# Fitting a minibinder to the easA carrier domain

How can a binder cover exposed greasy side chains while accommodating the charges and hydroxyls around them? That is the problem posed by this largely helical site on the carrier domain of nonribosomal peptide synthetase easA, from Emericella nidulans.

Target sequence: ALSTETERRLARVWVAALNTSKEFGANAHFFRVGGDSVTAMRLVALARTAQPPILLSVSDVFKHPVLSDMANTIANSE

Starting binder, 94 residues: SEEELRKELYENDFPPVFPILFREVVGADIDDEDSSPNGDIRTLIAYLNGKVVITVKLEDLELVSIEVKNLEDKEEIKEKIREKYEKGIKFLLQ

Here is the predicted structure of the unmutated complex.
Amino acid sequence: ALSTETERRLARVWVAALNTSKEFGANAHFFRVGGDSVTAMRLVALARTAQPPILLSVSDVFKHPVLSDMANTIANSE
Amino acid sequence: SEEELRKELYENDFPPVFPILFREVVGADIDDEDSSPNGDIRTLIAYLNGKVVITVKLEDLELVSIEVKNLEDKEEIKEKIREKYEKGIKFLLQ
């Protein structure tokens, strides 16, 4: 289950980037649930358009592909 | 600024893209090597079982060359790399 607001916001961006109806839990792995290099770049771009913006780098997605880990990267940045 | 974004992408974000992209087009686990920017050309190399199979050269964010060897369907793989990269960079520079 998603335990933080950052995780919930990130899951919504994942849904948009992957163009899917799936629901993602905290242990979801971006590349195992259907993500690839192109959708990772799309994720970063879409995250920038969130309100407030989610500041992710492409490196963050590849280094931290698990949703909870990726969310921790965002929270530690802000 | 766009110039700062492009520099950040070139130096920090795009080296990680290529290992994933290479695995996608090869369909197998690969080892990879990335040279640091020096001058204006960056070289990204994919290895399968210790043999070079893909070499990509970038200048700025432009694909200068793609070489594929020791794999079947070389032209198809080149086109897939170009298409994936160009599509992805378009998202990031919007």

Every structure and outcome here is computed, and none has been confirmed by experiment. Each round makes replacements in the binder and is compared with the current lead, the best design so far. Only improvements carry forward.

## The polar edge at target Asp36 and Ser37

Binder Glu24 hydrogen-bonds to target Ser37, near the like charge of target Asp36. Binder Lys84 forms a salt bridge with that aspartate and touches target Val38. Would you say E24R/K84Q pushes predicted affinity up or down?

Result: Down sharply, in the prediction. The binder can no longer be placed reliably. Losing the serine bonds or the salt bridge may outweigh any relief from repulsion.

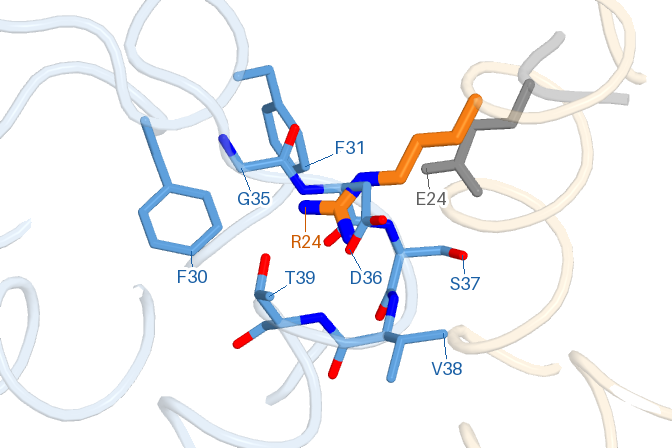
E24R overlaid on the earlier pose near target Asp36, Ser37 and Val38, with the old side chain gray, the new orange and the target blue. In every panel, a dashed line is a polar contact in that particular model; the discussion ignores those that don't recur across predictions.

L9R/P16N/E24D shortens that same glutamate. Binder Leu9 grazes target Arg48, and binder Pro16 rests on target Ser59 and Phe62. Is predicted binding stronger or weaker?

Result: Much weaker, as modelled, with no dependable pose. Arginine near arginine could repel, and asparagine may suit the ring poorly, but neither is tested alone.

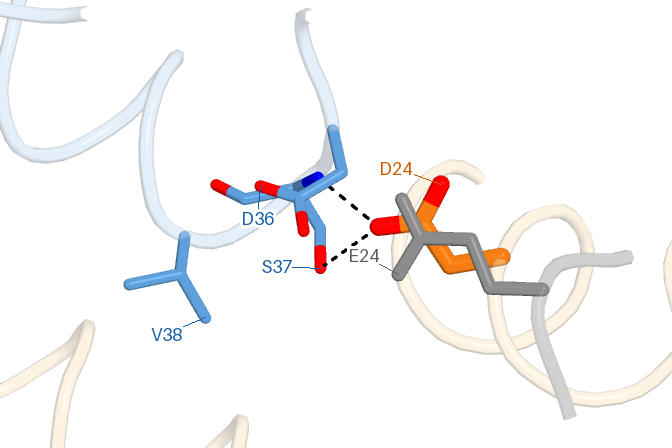
E24D beside target Asp36, Ser37 and Val38.

## Around target Phe62

Binder Ile20 lies against target Ser37 and Phe62, while binder Leu9 still skims target Arg48. With L9I/I20E, is the binder predicted to become less sticky?

Result: No, about equally sticky in the model. Ile9 makes no lasting contact and binder Val17 leaves target Phe62, but Glu20 still touches the ring, perhaps through its methylene groups.

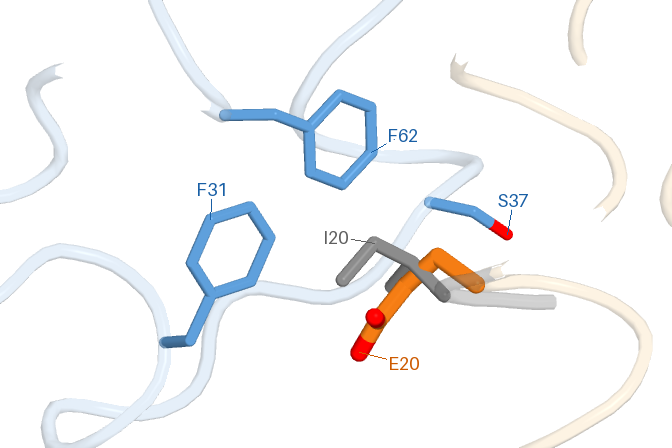
I20E near target Phe31, Ser37 and Phe62.

Binder Lys87 leans on target Val38, and Ile20 still spans the serine and the ring. If we make I20S/K87R, do we lose predicted affinity?

Result: Yes, predicted affinity falls steeply, and the pose becomes uncertain. Serine may be too small to cover the ring, though the arginine could also be responsible.

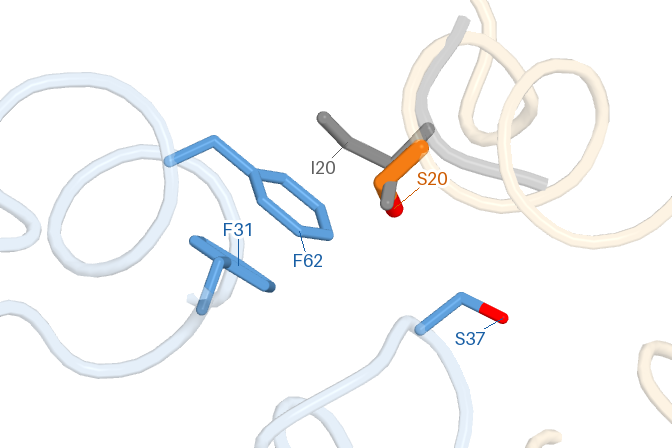
I20S overlaid on the earlier pose near target Phe31, Ser37 and Phe62.

Binder Ile20 and Glu24 both meet target Ser37. Is I20Y/E24Q a predicted upgrade over the current lead?

Result: No, a predicted downgrade, with no trustworthy placement. Tyrosine may crowd the site, or neutral glutamine may accept hydrogen bonds less well.

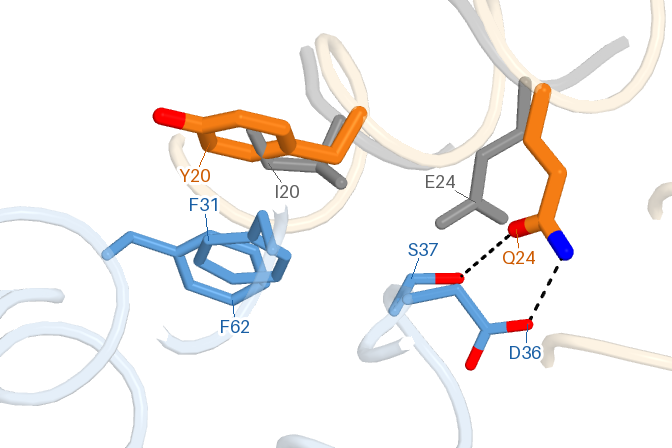
I20Y/E24Q near target Phe31, Asp36, Ser37 and Phe62.

Next to Ile20, binder Leu21 only brushes target Ser37. Is I20L/L21I expected to bind more strongly than the current lead?

Result: Yes, stronger in the model, and it takes the lead. Leu20 adds target Phe31 to its contacts, while Ile21 still just brushes the serine. Binder Val17 loses target Phe62, and binder Leu92 loses target Val58. Leucine's more distant branch may reach the aromatic pair better, although both replacements share the credit.

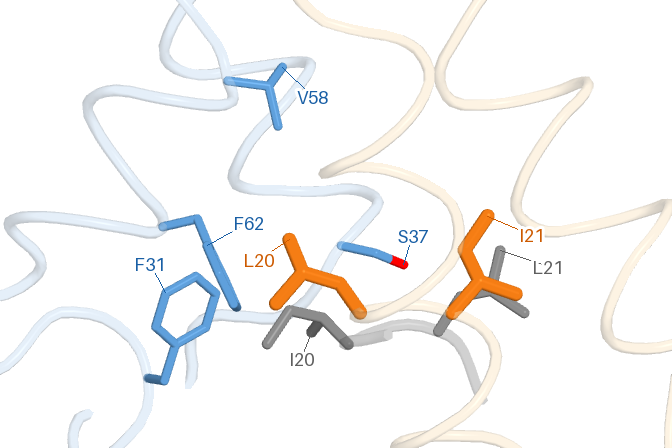
I20L/L21I among target Phe31, Ser37, Val58 and Phe62.

Binder Pro19 and Asp31 have no regular target partner, while Glu24 holds target Ser37. Does P19Y/E24D/D31E move predicted affinity up or down?

Result: Up, by prediction, and all three carry forward. Tyr19 meets target Phe62, Asp24 keeps the serine bonds, and Glu31 stays clear of the target. Binder Ile21 also settles against target Ser37. The aromatic contact is a plausible cause, and evidently E24D need not spoil a design.

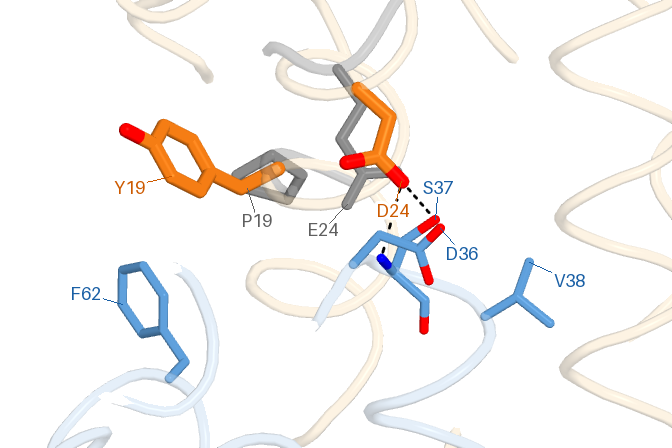
P19Y/E24D near target Asp36, Ser37, Val38 and Phe62.

Binder Ile21 now sits against target Ser37 and Met41, and binder Arg23 grazes target Phe31. For I21L/R23E, is modelled binding stronger or weaker?

Result: Far weaker, as predicted, with no settled pose. Leu21 served in the starting design, so suspicion falls partly on the extra negative charge beside binder Asp24.

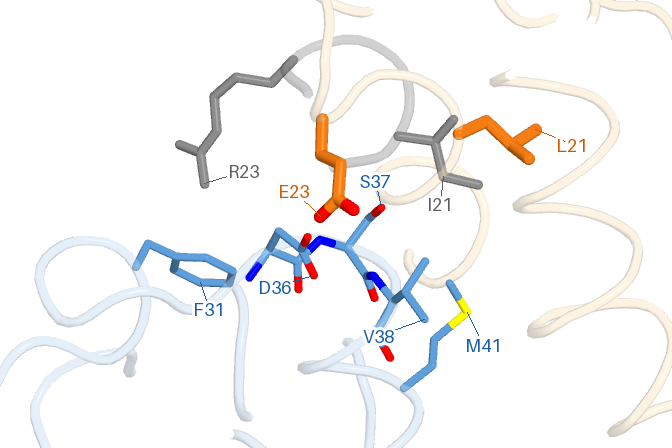
I21L/R23E overlaid on the earlier pose near target Phe31, Ser37 and Met41.

## The patch at target Met41 and Val58

Binder Asp13 touches target Val58 and hydrogen-bonds to the backbone of target Ser59. Binder Val17 and Leu92 both cover target Met41 and Val58, with Leu92 also reaching target Val44 and bonding through its backbone to target Arg48. Does D13G/V17A/L92I make the modelled binder less sticky?

Result: Yes, much less sticky in the model. Gly13 and Ala17 make only glancing contact, and Ile92 retains just the methionine. Together they probably leave the patch underfilled.

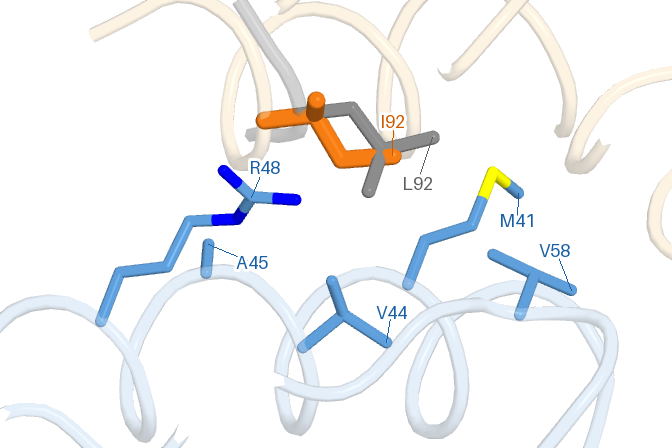
L92I facing target Met41, Val44, Arg48 and Val58.

Binder Pro16 touches target Val58, Ser59 and Phe62, and Asp24 bonds to target Ser37. If we make P16L/D24E, do we lose predicted affinity?

Result: No, predicted affinity is roughly kept. Leu16 gives up the valine and binder Ile21 slips off target Ser37, but Glu24 keeps its bonds and binder Lys84 regains its salt bridge. Either acid seems workable at 24.

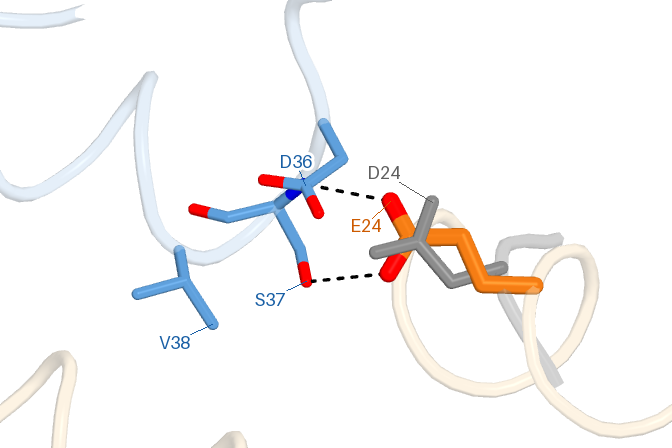
D24E beside target Asp36, Ser37 and Val38.

Binder Lys87 rests on target Val38, and Leu92 spans the nonpolar patch. Is K87Y/L92V a predicted upgrade?

Result: No, a large predicted downgrade, without a credible pose. Valine may lack leucine's reach, or tyrosine may fit badly.

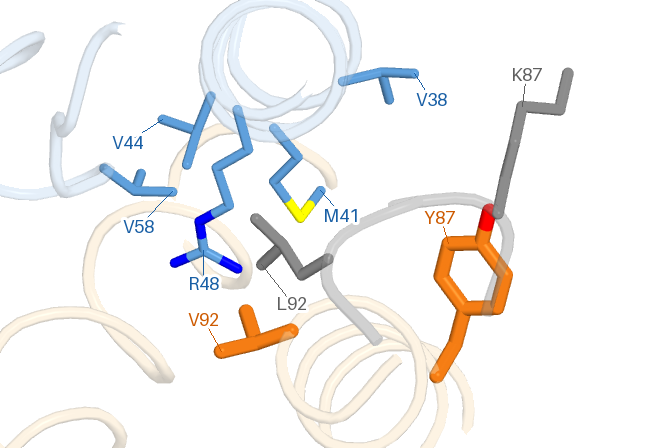
K87Y/L92V near target Val38, Met41, Val44 and Arg48.

Binder Asp13 still bonds to the backbone of target Ser59, and Val17 covers target Met41 and Val58. Is D13E/V17I a stronger predicted binder than the current lead?

Result: Yes, stronger as computed, and it becomes the lead. Glu13 touches target Ser57 and Val58 and bonds to the valine's backbone, while Ile17 keeps the same partners. An extra carbon at each position may improve the fit.

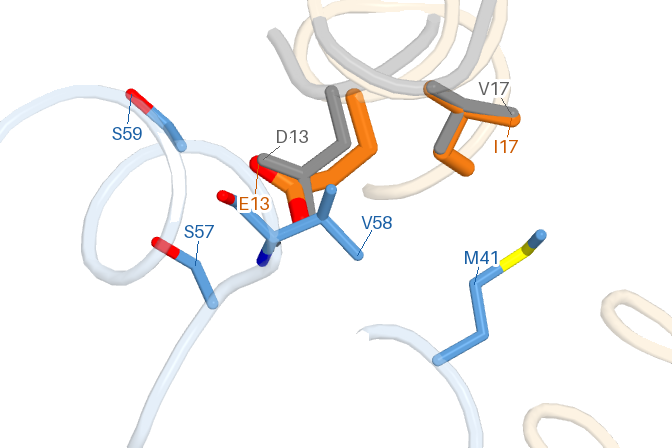
D13E/V17I against target Met41, Ser57, Val58 and Ser59.

Binder Glu13 now holds that backbone, and binder Ile89 skims target Met41. What is your guess for E13D/I89A: predicted affinity up or down?

Result: Far down, in the model. Asp13 makes only faint contact, Ala89 still skims the methionine, and binder Leu5 leaves target Arg48. Earlier leads tolerated Asp13, so shrinking residue 89 may also matter, perhaps by loosening the binder's own packing.

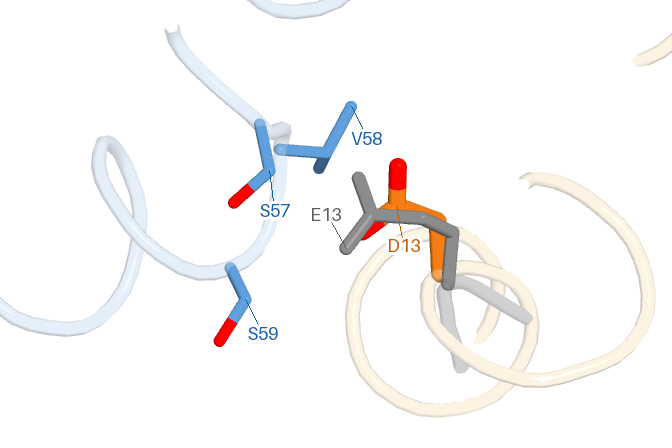
E13D beside target Ser57, Val58 and Ser59.

Binder Leu5 touches target Arg48, Ile17 covers the patch, and Leu20 meets target Phe31 and Ser37. With L5E/I17T/L20I, is predicted binding stronger or weaker?

Result: Much weaker, by prediction. Glu5 forms no lasting salt bridge, Thr17 loses target Val58, and binder Pro16 loses target Phe62, although Ile20 reaches that ring. A smaller, more polar residue 17 plausibly suits the patch poorly.

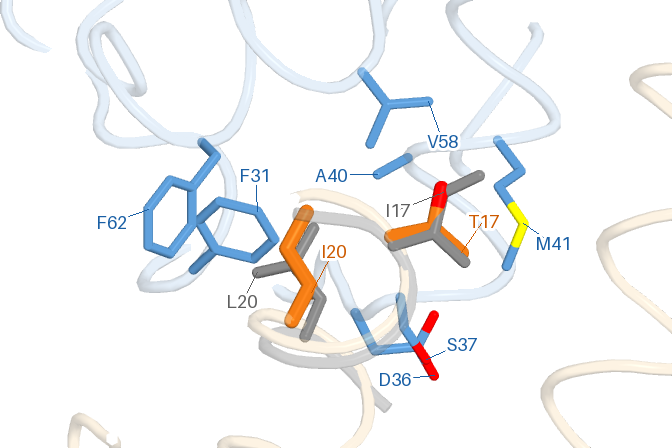
I17T/L20I among target Phe31, Ser37, Met41, Val58 and Phe62.

## The scaffold and the rim

Binder Asp32 and Leu63 lie in strands, without steady target contacts. Is D32L/L63I predicted to be less sticky?

Result: No, stickier in the model, and both carry forward. Neither new residue engages the target, so the contacts offer no explanation.

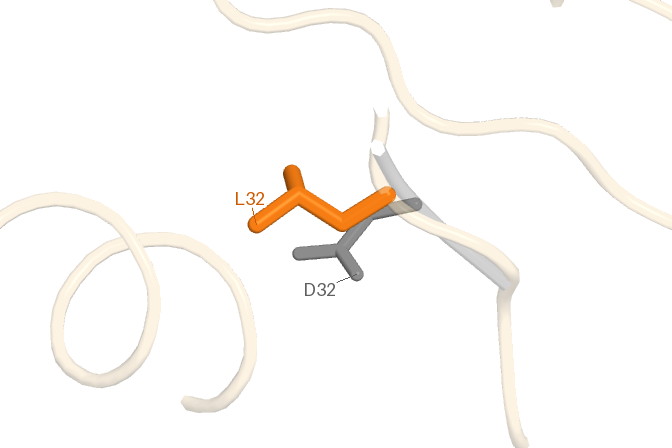
D32L, with no target residue close enough to draw.

Binder Glu13 and Asp24 hydrogen-bond to target Val58 and Ser37, respectively. If we make E13Y/D24S, do we lose predicted affinity?

Result: Yes, predicted affinity drops heavily, and placement becomes unreliable. Both carboxylates vanish together, probably removing anchors at opposite sides of the site.

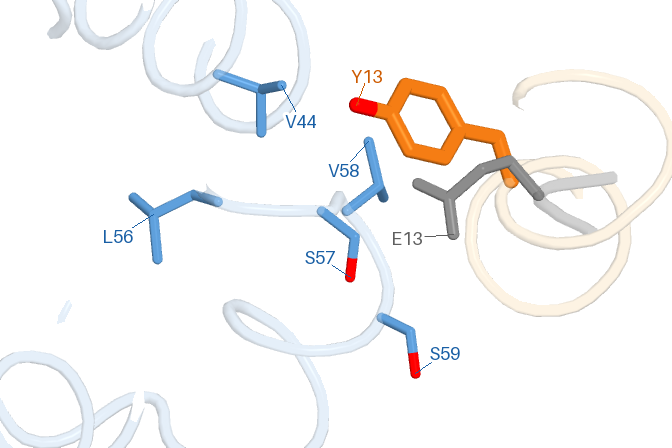
E13Y near target Ser57, Val58 and Ser59.

Binder Leu5 now only grazes target Arg48, while Ile21 contacts target Ser37 and Met41. Is L5W/I21Y a predicted upgrade?

Result: No, a steep predicted downgrade. Trp5 lies against the arginine, Tyr21 keeps both partners, and binder Lys84 gains a bond to target Ser37. However, binder Leu92 loses its backbone bond to target Arg48, suggesting that the added bulk shifts the fit.

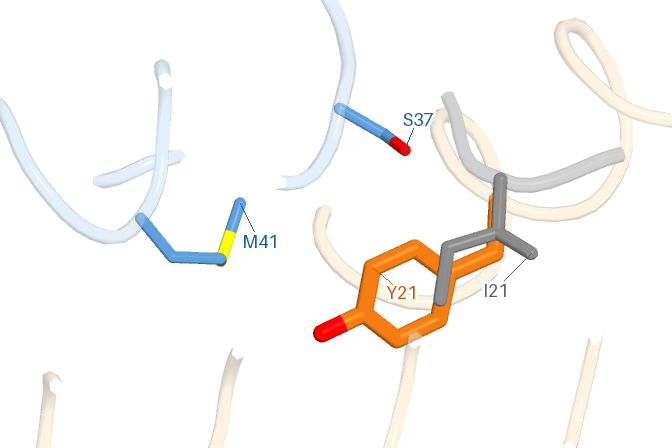
I21Y against target Ser37 and Met41.

Binder Tyr10, Pro37 and Val64 have no consistent target partners. Is Y10K/P37K/V64T expected to bind more strongly than the current lead?

Result: No, about equivalent in the prediction. The new residues also stay off the target, which may explain the tolerance.

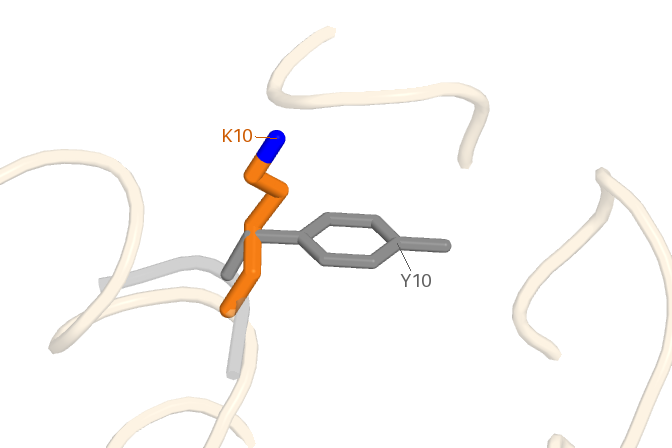
Y10K, with no target residue close enough to draw.

Binder Asp24 bonds to the backbone and side chain of target Ser37, and Leu92 touches target Met41 and Val44. Does D24Q/L92V push predicted affinity up or down?

Result: Sharply down, as modelled. Gln24 loses the bond to the serine's backbone, Val92 loses target Val44, and binder Ile21 loses both partners. Weakened anchoring and shorter reach may both contribute.

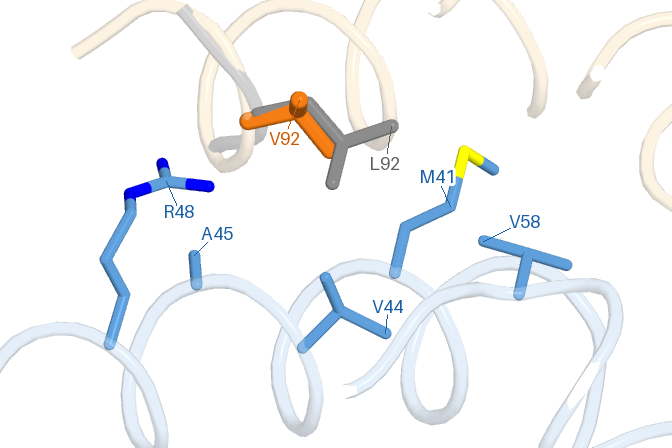
L92V facing target Met41, Val44, Arg48 and Val58.

## What this target wants

The best design carries D13E/V17I/P19Y/I20L/L21I/E24D/D31E/D32L/L63I. It is predicted to bind far better than the start, with a confidently modelled interface.

Final sequence: SEEELRKELYENEFPPIFYLIFRDVVGADIELEDSSPNGDIRTLIAYLNGKVVITVKLEDLEIVSIEVKNLEDKEEIKEKIREKYEKGIKFLLQ

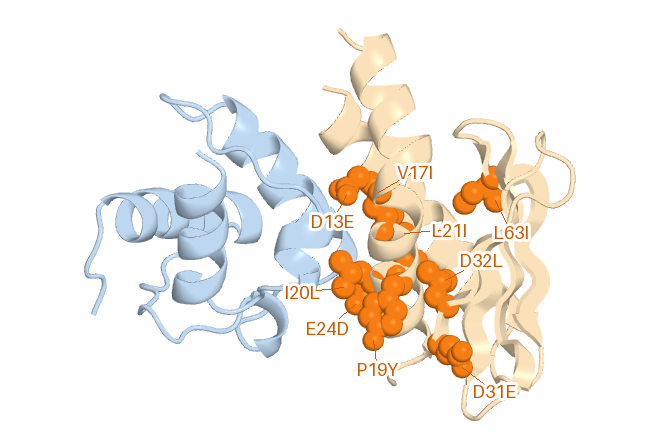
The final complex, with the target pale blue, the binder pale orange and the changed side chains as orange spheres.

Replacements always came in groups, so individual preferences are inferences. The predictions favor a nonpolar center on the binder's first helix: Ile17 and Ile21 against target Met41, Leu20 against target Phe31, and Pro16 and Tyr19 against target Phe62. They favor acids on either side: binder Glu13 at the backbone of target Val58, and Asp or Glu at binder position 24 for target Ser37, despite nearby target Asp36.

On the second helix, they favor keeping Lys84, Lys87 and Phe91 around target Val38, and Leu92 across target Met41 and Val44. The modelled setbacks argue against removing either acid, shrinking binder positions 17 or 20, putting tyrosine at 20 or 21, or placing isoleucine or valine at 92.